# Substitutions in a minibinder against Mu-like prophage protein gp16

The starting design is an 83-residue minibinder with three helices, and it has no reliably predicted position on its target, Mu-like prophage protein gp16 from Hyphomicrobiales. All structures and outcomes here come from a prediction model, and none has been measured in an experiment.

Starting design: SVRVPVDEEDLELFAEFIVLVGEYEDFLASREEYSPEEAAEFLKNFAETAREIFRRMGERYGGFSLEELRELRRQLMERLRNL

Target: MSHPAMLAKIHIAKKELGLQDAEYRALLQRVGKVASAKDLSEKAAIAVIDEFKRLGWQPRESTRPPAERAETRKIYALWGALHAGPLDRDALRAWVLGRFQVAAPEFLKPLQAREAIEQLKAWQKRLLAERSPR

In silico complex, binder last:
């Protein structure tokens, strides 16, 4: 059974990454080979924690400031402009995960966030050019 | 009677506290690997984090009796184990 501190880290990481329960359970099965965190061996718990770090989790030992909120808001605004209707946060998170290997826009490093903004702006420009009236 | 309302914010604060203690234990176990400057920086960051956690605990639990605190800890440990 894993040490309580590792269980606490896993809980914190799941929360800070914003993982839904299904995503979390899939990660436990894929990386930890278990259905529940209480069944993780110490080595498997380390592997799960390392995977959280790969997804963008930053342990709190650091005094590193959080990602800039203005850039995160801009990403959500650009995504909404590209897609008519209600903001589809799951699709945006999938797009960010696929391109930047992080779980959500909130976890992008400042340079990655600026790159994401430029990609979304380029996408919007292409769509507007294709839809321009004659 | 002992009151035991526990919500997600309580679990989050408890988890932060448990991690803080674990990080200090890890520091002590690997103390020989730290230069004096690295150790001082760790202890400064630890103290800042600990002060904030204890401030939040005081804000939420400052009026609790010892029996209420004991029950709170028991419930939070149970929930942490059942992630």
């Amino acid at each position: 059974m894993s040490h309580p501190a590792m269980l606490a880290k896993i809980h914190i990481a799941k929360k800070e990454l914003g993982l839904q329960d299904a995503e979390y359970r899939a990660l436990l099965q894929r990386v930890g080979k278990v259905a529940s965190a209480k069944d993780l061996s110490e080595k498997a718990a380390i592997a799960v924690i390392d995977e959280f770090k790969r997804l963008g989790w930053q342990p709190r030992e650091s005094t590193r400031p959080p990602a800039e909120r203005a850039e995160t808001r801009k990403i959500y605004a650009l995504w909404g402009a590209l897609h008519a209707g209600p903001l589809d946060r799951d699709a945006l998170r999938a797009w960010v995960l696929g391109r930047f290997q992080v779980a959500a826009p909130e976890f992008l490093k400042p340079l990655q966030a600026r790159e994401a903004i430029e990609q979304l702006k380029a996408w919007q420009k292409r769509l507007l050019a294709e839809r321009s009236p004659r | 009677s002992v009151r035991v309302p526990v919500d997600e914010e309580d679990l989050e604060l408890f988890a932060e506290f448990i991690v803080l203690v674990g990080e200090y234990e890890d520091f002590l176990a690997s103390r020989e690997e730290y230069s004096p400057e690295e150790a001082a920086e760790f202890l400064k960051n630890f103290a800042e984090t600990a002060r904030e956690i204890f401030r939040r605990m005081g804000e939420r639990y400052g009026g609790f009796s010892l029996e209420e605190l004991r029950e709170l800890r028991r419930q939070l440990m149970e929930r942490l184990r059942n992630l």

Each step applies one or more substitutions to the working design, meaning the best-ranked sequence so far, and is judged against it. Residues of gp16 are marked as target residues, and all others belong to the binder.

## Step 1: F42N/F46H

F42N/F46H ranks far higher than the starting design and becomes the working design. Both positions lie in helix 2, and the binder now takes up a defined pose. N42 rests against target T63 and hydrogen bonds to the backbone of target R64. H46 also touches target T63, and it hydrogen bonds to target S62 through both backbone and side chain.

This stretch of the target is a loop with polar groups available, so side chains that can hydrogen bond plausibly suit it better than phenylalanine. The step does not separate the contributions of the two substitutions.

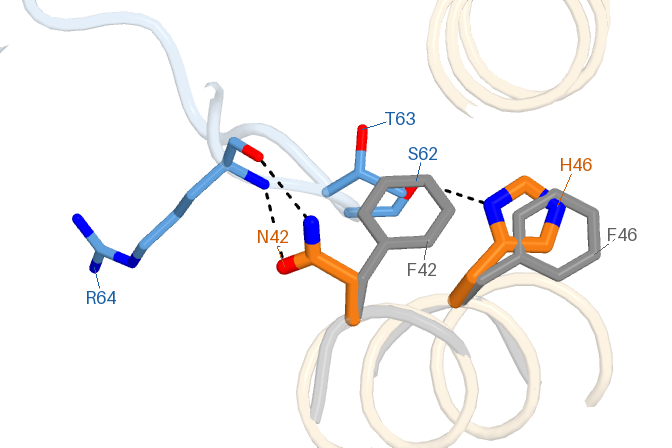
F42N/F46H beside target S62, T63 and R64, with the old binder laid onto the new pose and old side chains in gray, new ones in orange and target residues in blue. The close-ups each come from a single predicted structure, whose polar contacts are dashed; a bond that most other predictions lack is treated as absent in the text.

## Step 2: E33D

E33D is predicted to be neutral and is not kept. In helix 1, E33 lies against target P66 and P110, while the shorter aspartate reaches only target P66. Elsewhere, the backbone of L83 gains a hydrogen bond to target S36. Either the contact with target P110 matters little, or the gain offsets its loss.

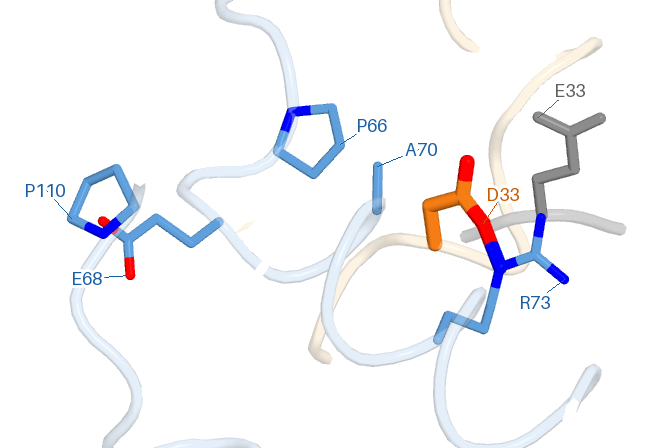
E33D with target P66, R73 and P110 among the surrounding residues.

## Step 3: E25L

With E25L the design ranks far lower, so glutamate stays. E25, in helix 1, only grazes target S2, and leucine makes no lasting contact with the target. The contacts do not explain a drop this large.

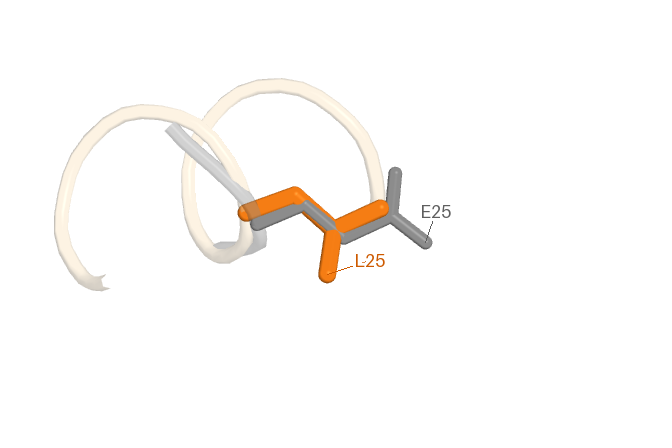
E25L, with the old binder laid onto the new pose and no target residue near enough to draw.

## Step 4: E38L/L80K

E38L/L80K is predicted to be strongly deleterious and is discarded. In the working design, E38 in helix 2 hydrogen bonds to the backbone of target A67, and L80 in helix 3 nestles against target L7, A8 and H11. The variant can no longer be placed with confidence.

Leucine at 38 cannot make a side-chain hydrogen bond, and lysine at 80 brings a charge to a largely nonpolar patch. Either could be responsible.

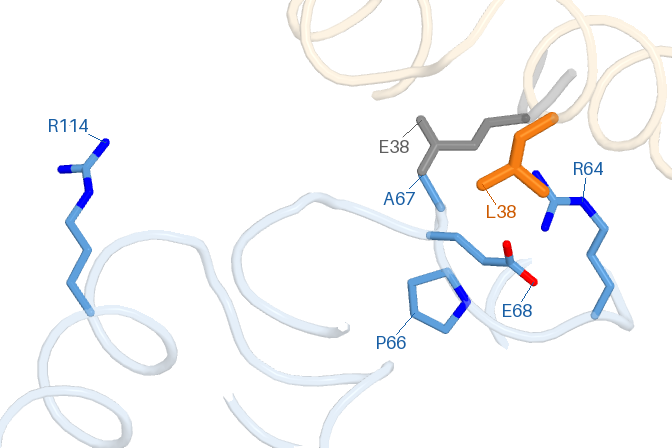
E38L near target R64, P66, A67, E68 and R114.

## Step 5: I18Y/E38V

The pair I18Y/E38V ranks far lower, leaving the working design unchanged. I18 in helix 1 fits against target P4, A5 and A8, whereas tyrosine touches only target P4. V38 loses the hydrogen bond to target A67. Y34 and N42 also lose their bonds to the backbone of target R64, and Y34 leaves target P66. New hydrogen bonds from E12 to target H11 and from the L83 backbone to target S36 do not make up the difference.

Tyrosine may be too bulky here, and valine may loosen the hold on the target loop, but neither effect is isolated.

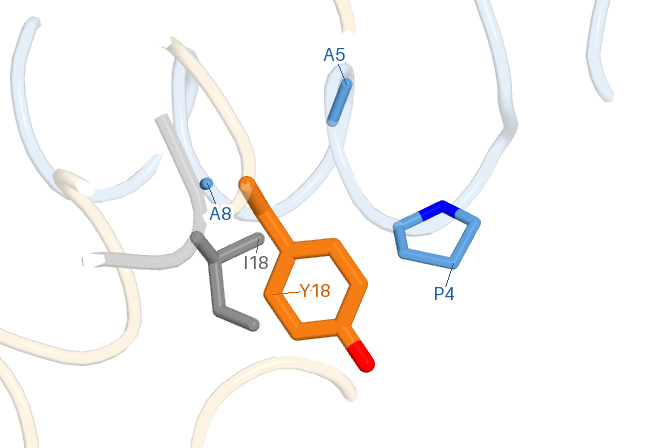
I18Y facing target P4, A5 and A8.

## Step 6: N42M/R81F

N42M/R81F is predicted to weaken binding and is dropped. Methionine lies against target T63 and P65 but lacks the asparagine's hydrogen bond to target R64. In helix 3, position 81 trades a backbone hydrogen bond with target K38 for a phenylalanine contact with target L7. Y34 also parts from target R64 and P66, and E38 from target A67. The added nonpolar contact seems a poor exchange for the lost hydrogen bonds.

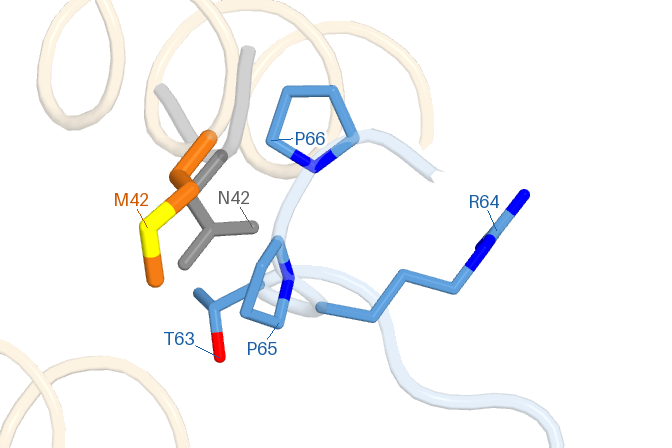
N42M along target T63 to P66, with the old binder laid onto the new pose.

## Step 7: L80S

L80S ranks far lower and is set aside. Without the leucine that meets target L7, A8 and H11, the binder has no dependable pose. Serine is small and polar, which suggests that this site needs hydrophobic bulk, for the interface or for the binder's own fold. That reading also fits the lysine variant in step 4.

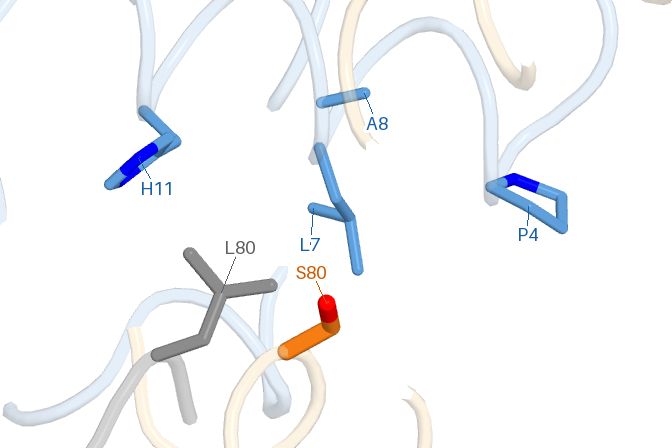
L80S opposite target P4, L7, A8 and H11.

## Step 8: E12D/A15L

E12D/A15L leaves the ranking about where it is and is not adopted. Both positions are in helix 1. Aspartate preserves the salt bridge that E12 makes with target K15. Leucine retains the alanine's contacts with target A8 and I12 and adds target H11, but L80 comes away from target L7 and A8. The larger side chain may gain its contact at the expense of helix 3.

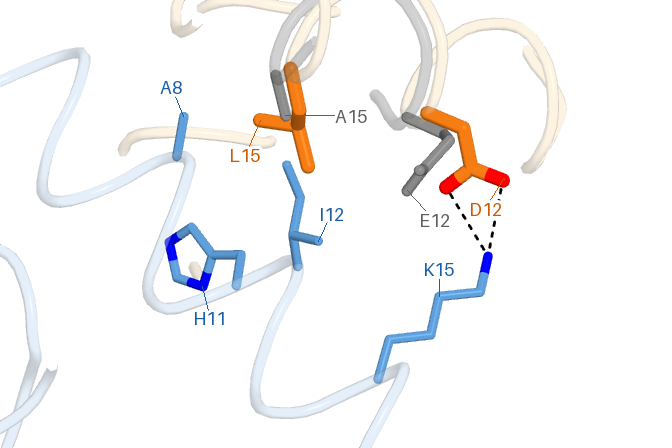
E12D/A15L with target A8, H11, I12 and K15.

## Step 9: E12D

On its own, E12D is predicted to be beneficial, and it joins the working design. D12 keeps the salt bridge with target K15, now also sits snugly against that lysine, and adds a hydrogen bond to target H11. The shorter side chain appears to place the same charge where it can engage both residues. Comparison with step 8 suggests that A15L cancels this benefit.

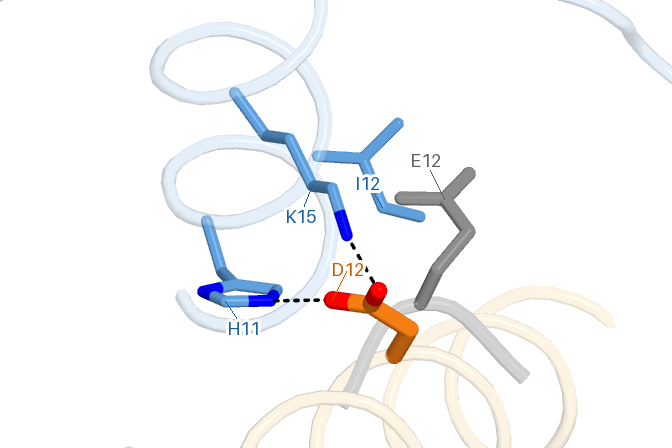
E12D beside target H11, I12 and K15.

## Step 10: N42F

N42F, a return to the starting residue, ranks far lower, so asparagine is retained. Phenylalanine touches target P66 in place of the contact with target T63 and the hydrogen bond to target R64. E23 also loses its bond to the backbone of target S62, and Y34 its contacts with target R64 and P65.

This isolates one half of step 1 and shows that N42 matters to the prediction. Its amide probably helps hold the target loop in position, which neither phenylalanine nor methionine can do in the same way.

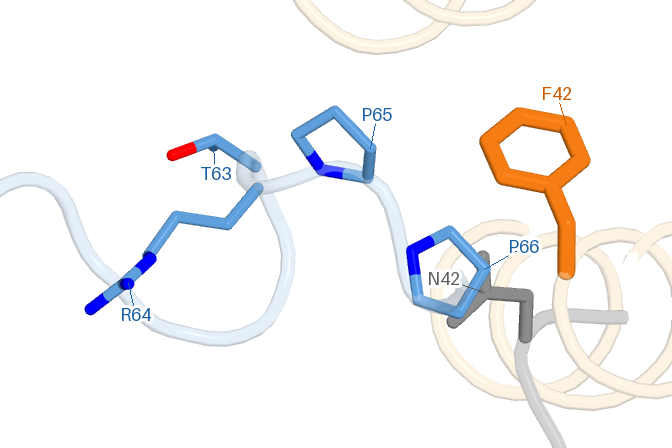
N42F next to target T63, R64, P65 and P66.

## Step 11: H46Y

Predicted binding weakens with H46Y, and histidine stays. Tyrosine preserves the backbone hydrogen bond with target S62 and the contact with target T63, but the side-chain bond to target S62 disappears. A histidine ring nitrogen may reach this serine more readily than the distant hydroxyl of tyrosine.

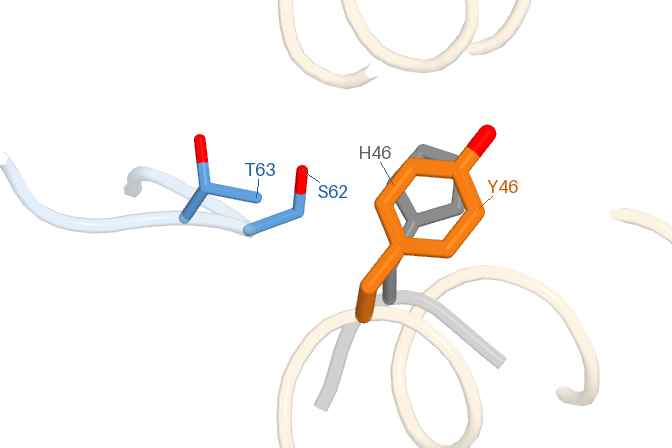
H46Y with target S62 and T63.

## Step 12: L11K/H46D

L11K/H46D ranks far below the working design and is discarded. Beforehand, L11 in helix 1 leans on target H11, and H46 engages target S62 and T63. Afterwards the binder's placement is uncertain. Both substitutions put a charge where a side chain lies against the target, which could carry a cost in shedding water, but their shares of the loss are unknown.

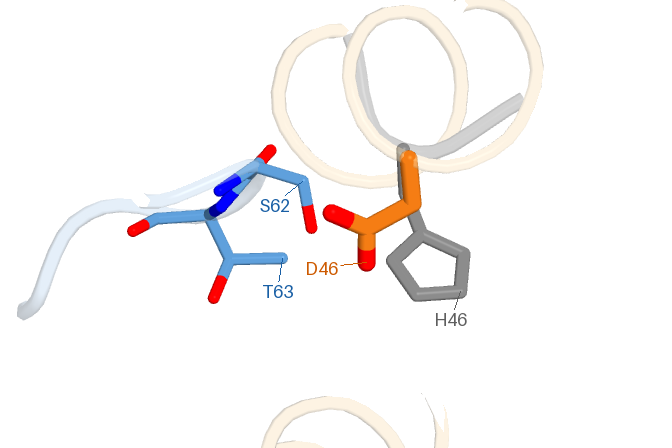
H46D near target S62 and T63, with the variant laid onto the earlier design's pose.

## Step 13: D12H

D12H is predicted to be neutral, and the working design keeps aspartate. The hydrogen bond to target H11 and the salt bridge with target K15 are gone, and histidine only brushes target P4. The binder also adopts a different pose, so the similar rank does not show that histidine can do the job of aspartate. It does caution against treating the salt bridge as essential.

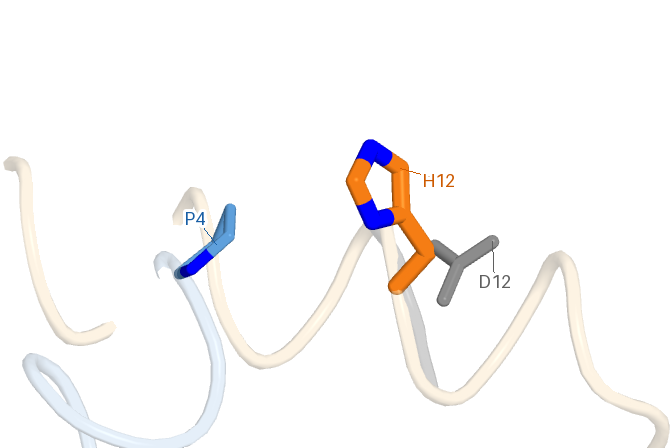
D12H and target P4, with the old binder laid onto the new pose.

## Step 14: L83Q

L83Q is predicted to strengthen binding and is carried forward. At the binder's C terminus, leucine touches target H11 and Y24, and its backbone hydrogen bonds to target R25. Glutamine gives up target Y24, keeps the other contacts, and adds side-chain hydrogen bonds to target K14 and the backbone of target L7. It also settles against target A37, while its backbone bonds to target S36 and A37.

An amide can both donate and accept hydrogen bonds, which likely suits this partly polar site and helps anchor the end of the chain.

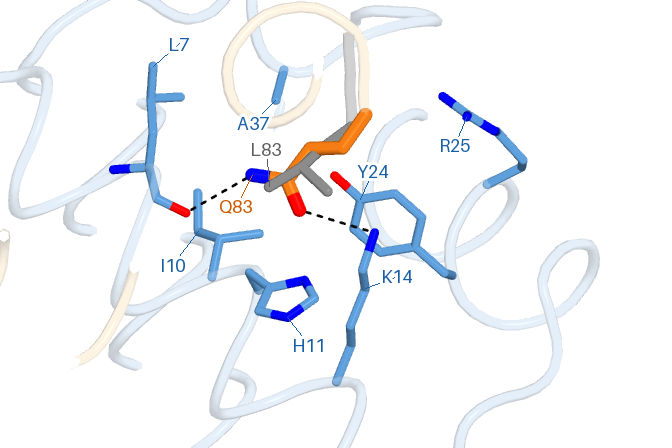
L83Q among target L7, H11, K14, Y24, R25 and A37.

## Step 15: E32D/E41R

E32D/E41R ranks lower and is not kept. Position 32 in helix 1 has no persistent target contact with either residue. E41 in helix 2 skims target R64, arginine finds no stable partner, and the N82 backbone gains a hydrogen bond to target S36. These small changes leave the decline unexplained.

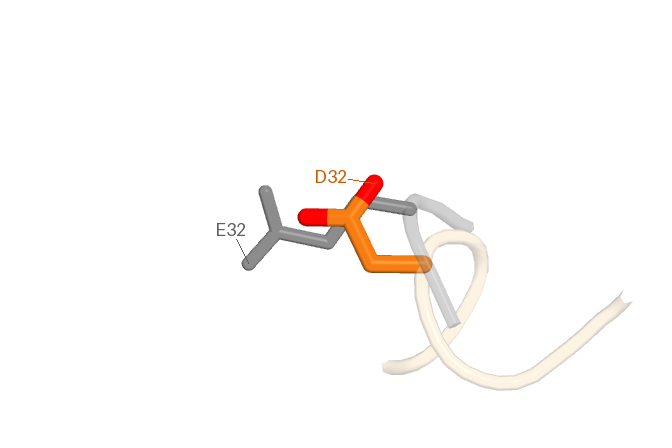
E32D, with the old binder laid onto the new pose and no target residue within drawing range.

## Step 16: Y34D

The prediction for Y34D is strongly deleterious, so tyrosine remains. From the loop between helices 1 and 2, Y34 lies against target P65 and P66 and hydrogen bonds to the backbone of target R64. Aspartate holds none of these contacts. In addition, D26 separates from target M1, and E38 loses its bond to target A67.

Aromatic rings pair well with prolines, and a short, charged side chain probably lacks both the surface and the reach needed here.

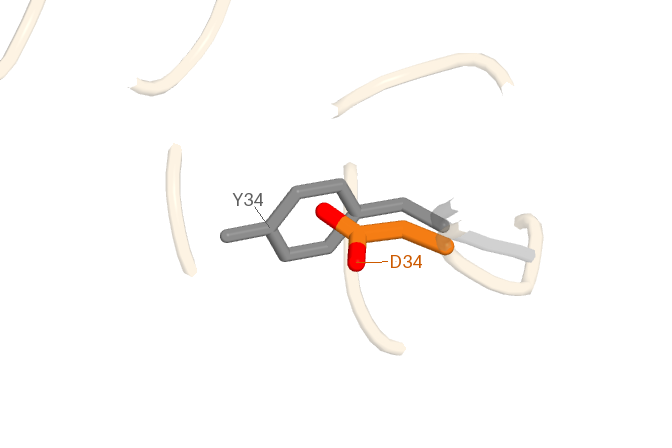
Y34D, with the old binder laid onto the new pose and no target residue close enough to show.

## Step 17: A15Y/N82E

A15Y/N82E ranks far lower and is dropped. Tyrosine touches target A8, H11 and I12, as alanine does in the working design. However, L11, D12 and L80 all lose contact with target H11, and L80 picks up target P4. Position 82 in helix 3 is at the fringe of the interface before and after, near target R25 and S36.

Crowding at position 15 would fit both this result and step 8, although N82E may contribute.

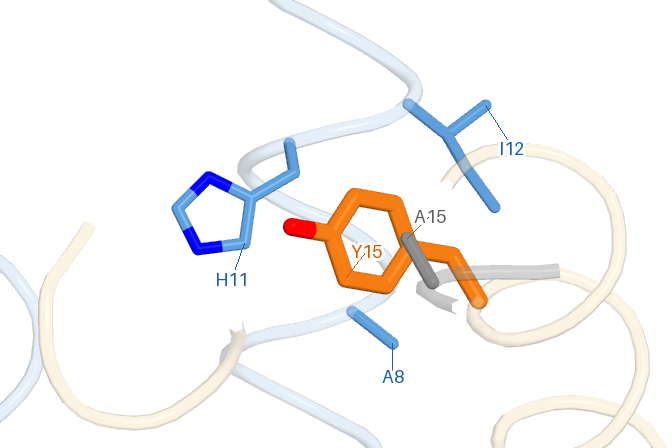
A15Y against target A8, H11 and I12.

## Step 18: E8M

E8M makes little difference to the ranking and is not adopted. E8 in helix 1 forms a salt bridge with target K15, whereas methionine has only a glancing contact with target H11. That salt bridge appears dispensable, perhaps because D12 also pairs with target K15.

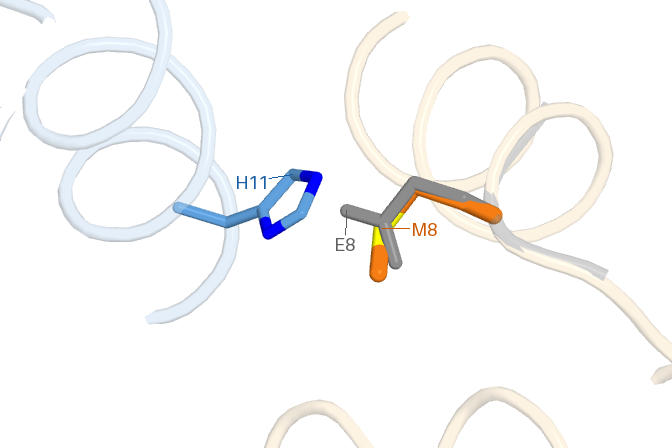
E8M near target H11, with the old binder laid onto the new pose.

## Final design: E12D/F42N/F46H/L83Q

The best design overall is the working design from step 14. It ranks far higher than the start, and its interface is predicted with confidence.

Final sequence: SVRVPVDEEDLDLFAEFIVLVGEYEDFLASREEYSPEEAAENLKNHAETAREIFRRMGERYGGFSLEELRELRRQLMERLRNQ

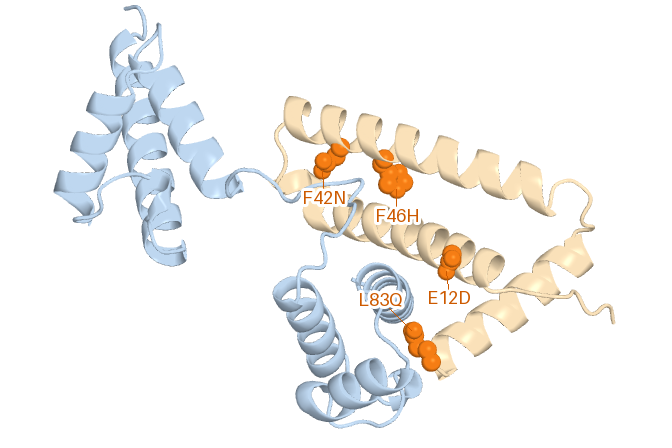
The whole final complex, with the target in pale blue, the binder in pale orange and the side chains of E12D/F42N/F46H/L83Q as orange spheres.

## What this target wants from a binder

Along the target loop from S62 to A67, the predictions favor side chains that hydrogen bond, especially to the target backbone. Asparagine at 42 and tyrosine at 34 have the clearest support, with the tyrosine ring also covering target P65 and P66. Histidine is preferred to tyrosine at 46, although its side-chain bond to target S62 is not seen in the final model. E23 and E38 also bond to this loop, but neither is tested alone.

On the target's first helix, the predictions favor a close nonpolar fit with polar groups at its edge. That means leucine at 80 and a small alanine at 15, with L11, I18 and V19 lining the same surface. Aspartate at 12 is favored over glutamate beside target H11 and K15, though histidine ranks similarly in another pose. At 83, glutamine is favored over leucine, reaching target K14 and the backbone of target L7.

The predictions argue against nonpolar replacements at 42, a short acid at 34, polar residues at 80 and, less certainly, added bulk at 15. E8M and E33D are tolerated without gain. A position with little target contact is not necessarily free to change, as the large predicted loss with E25L shows.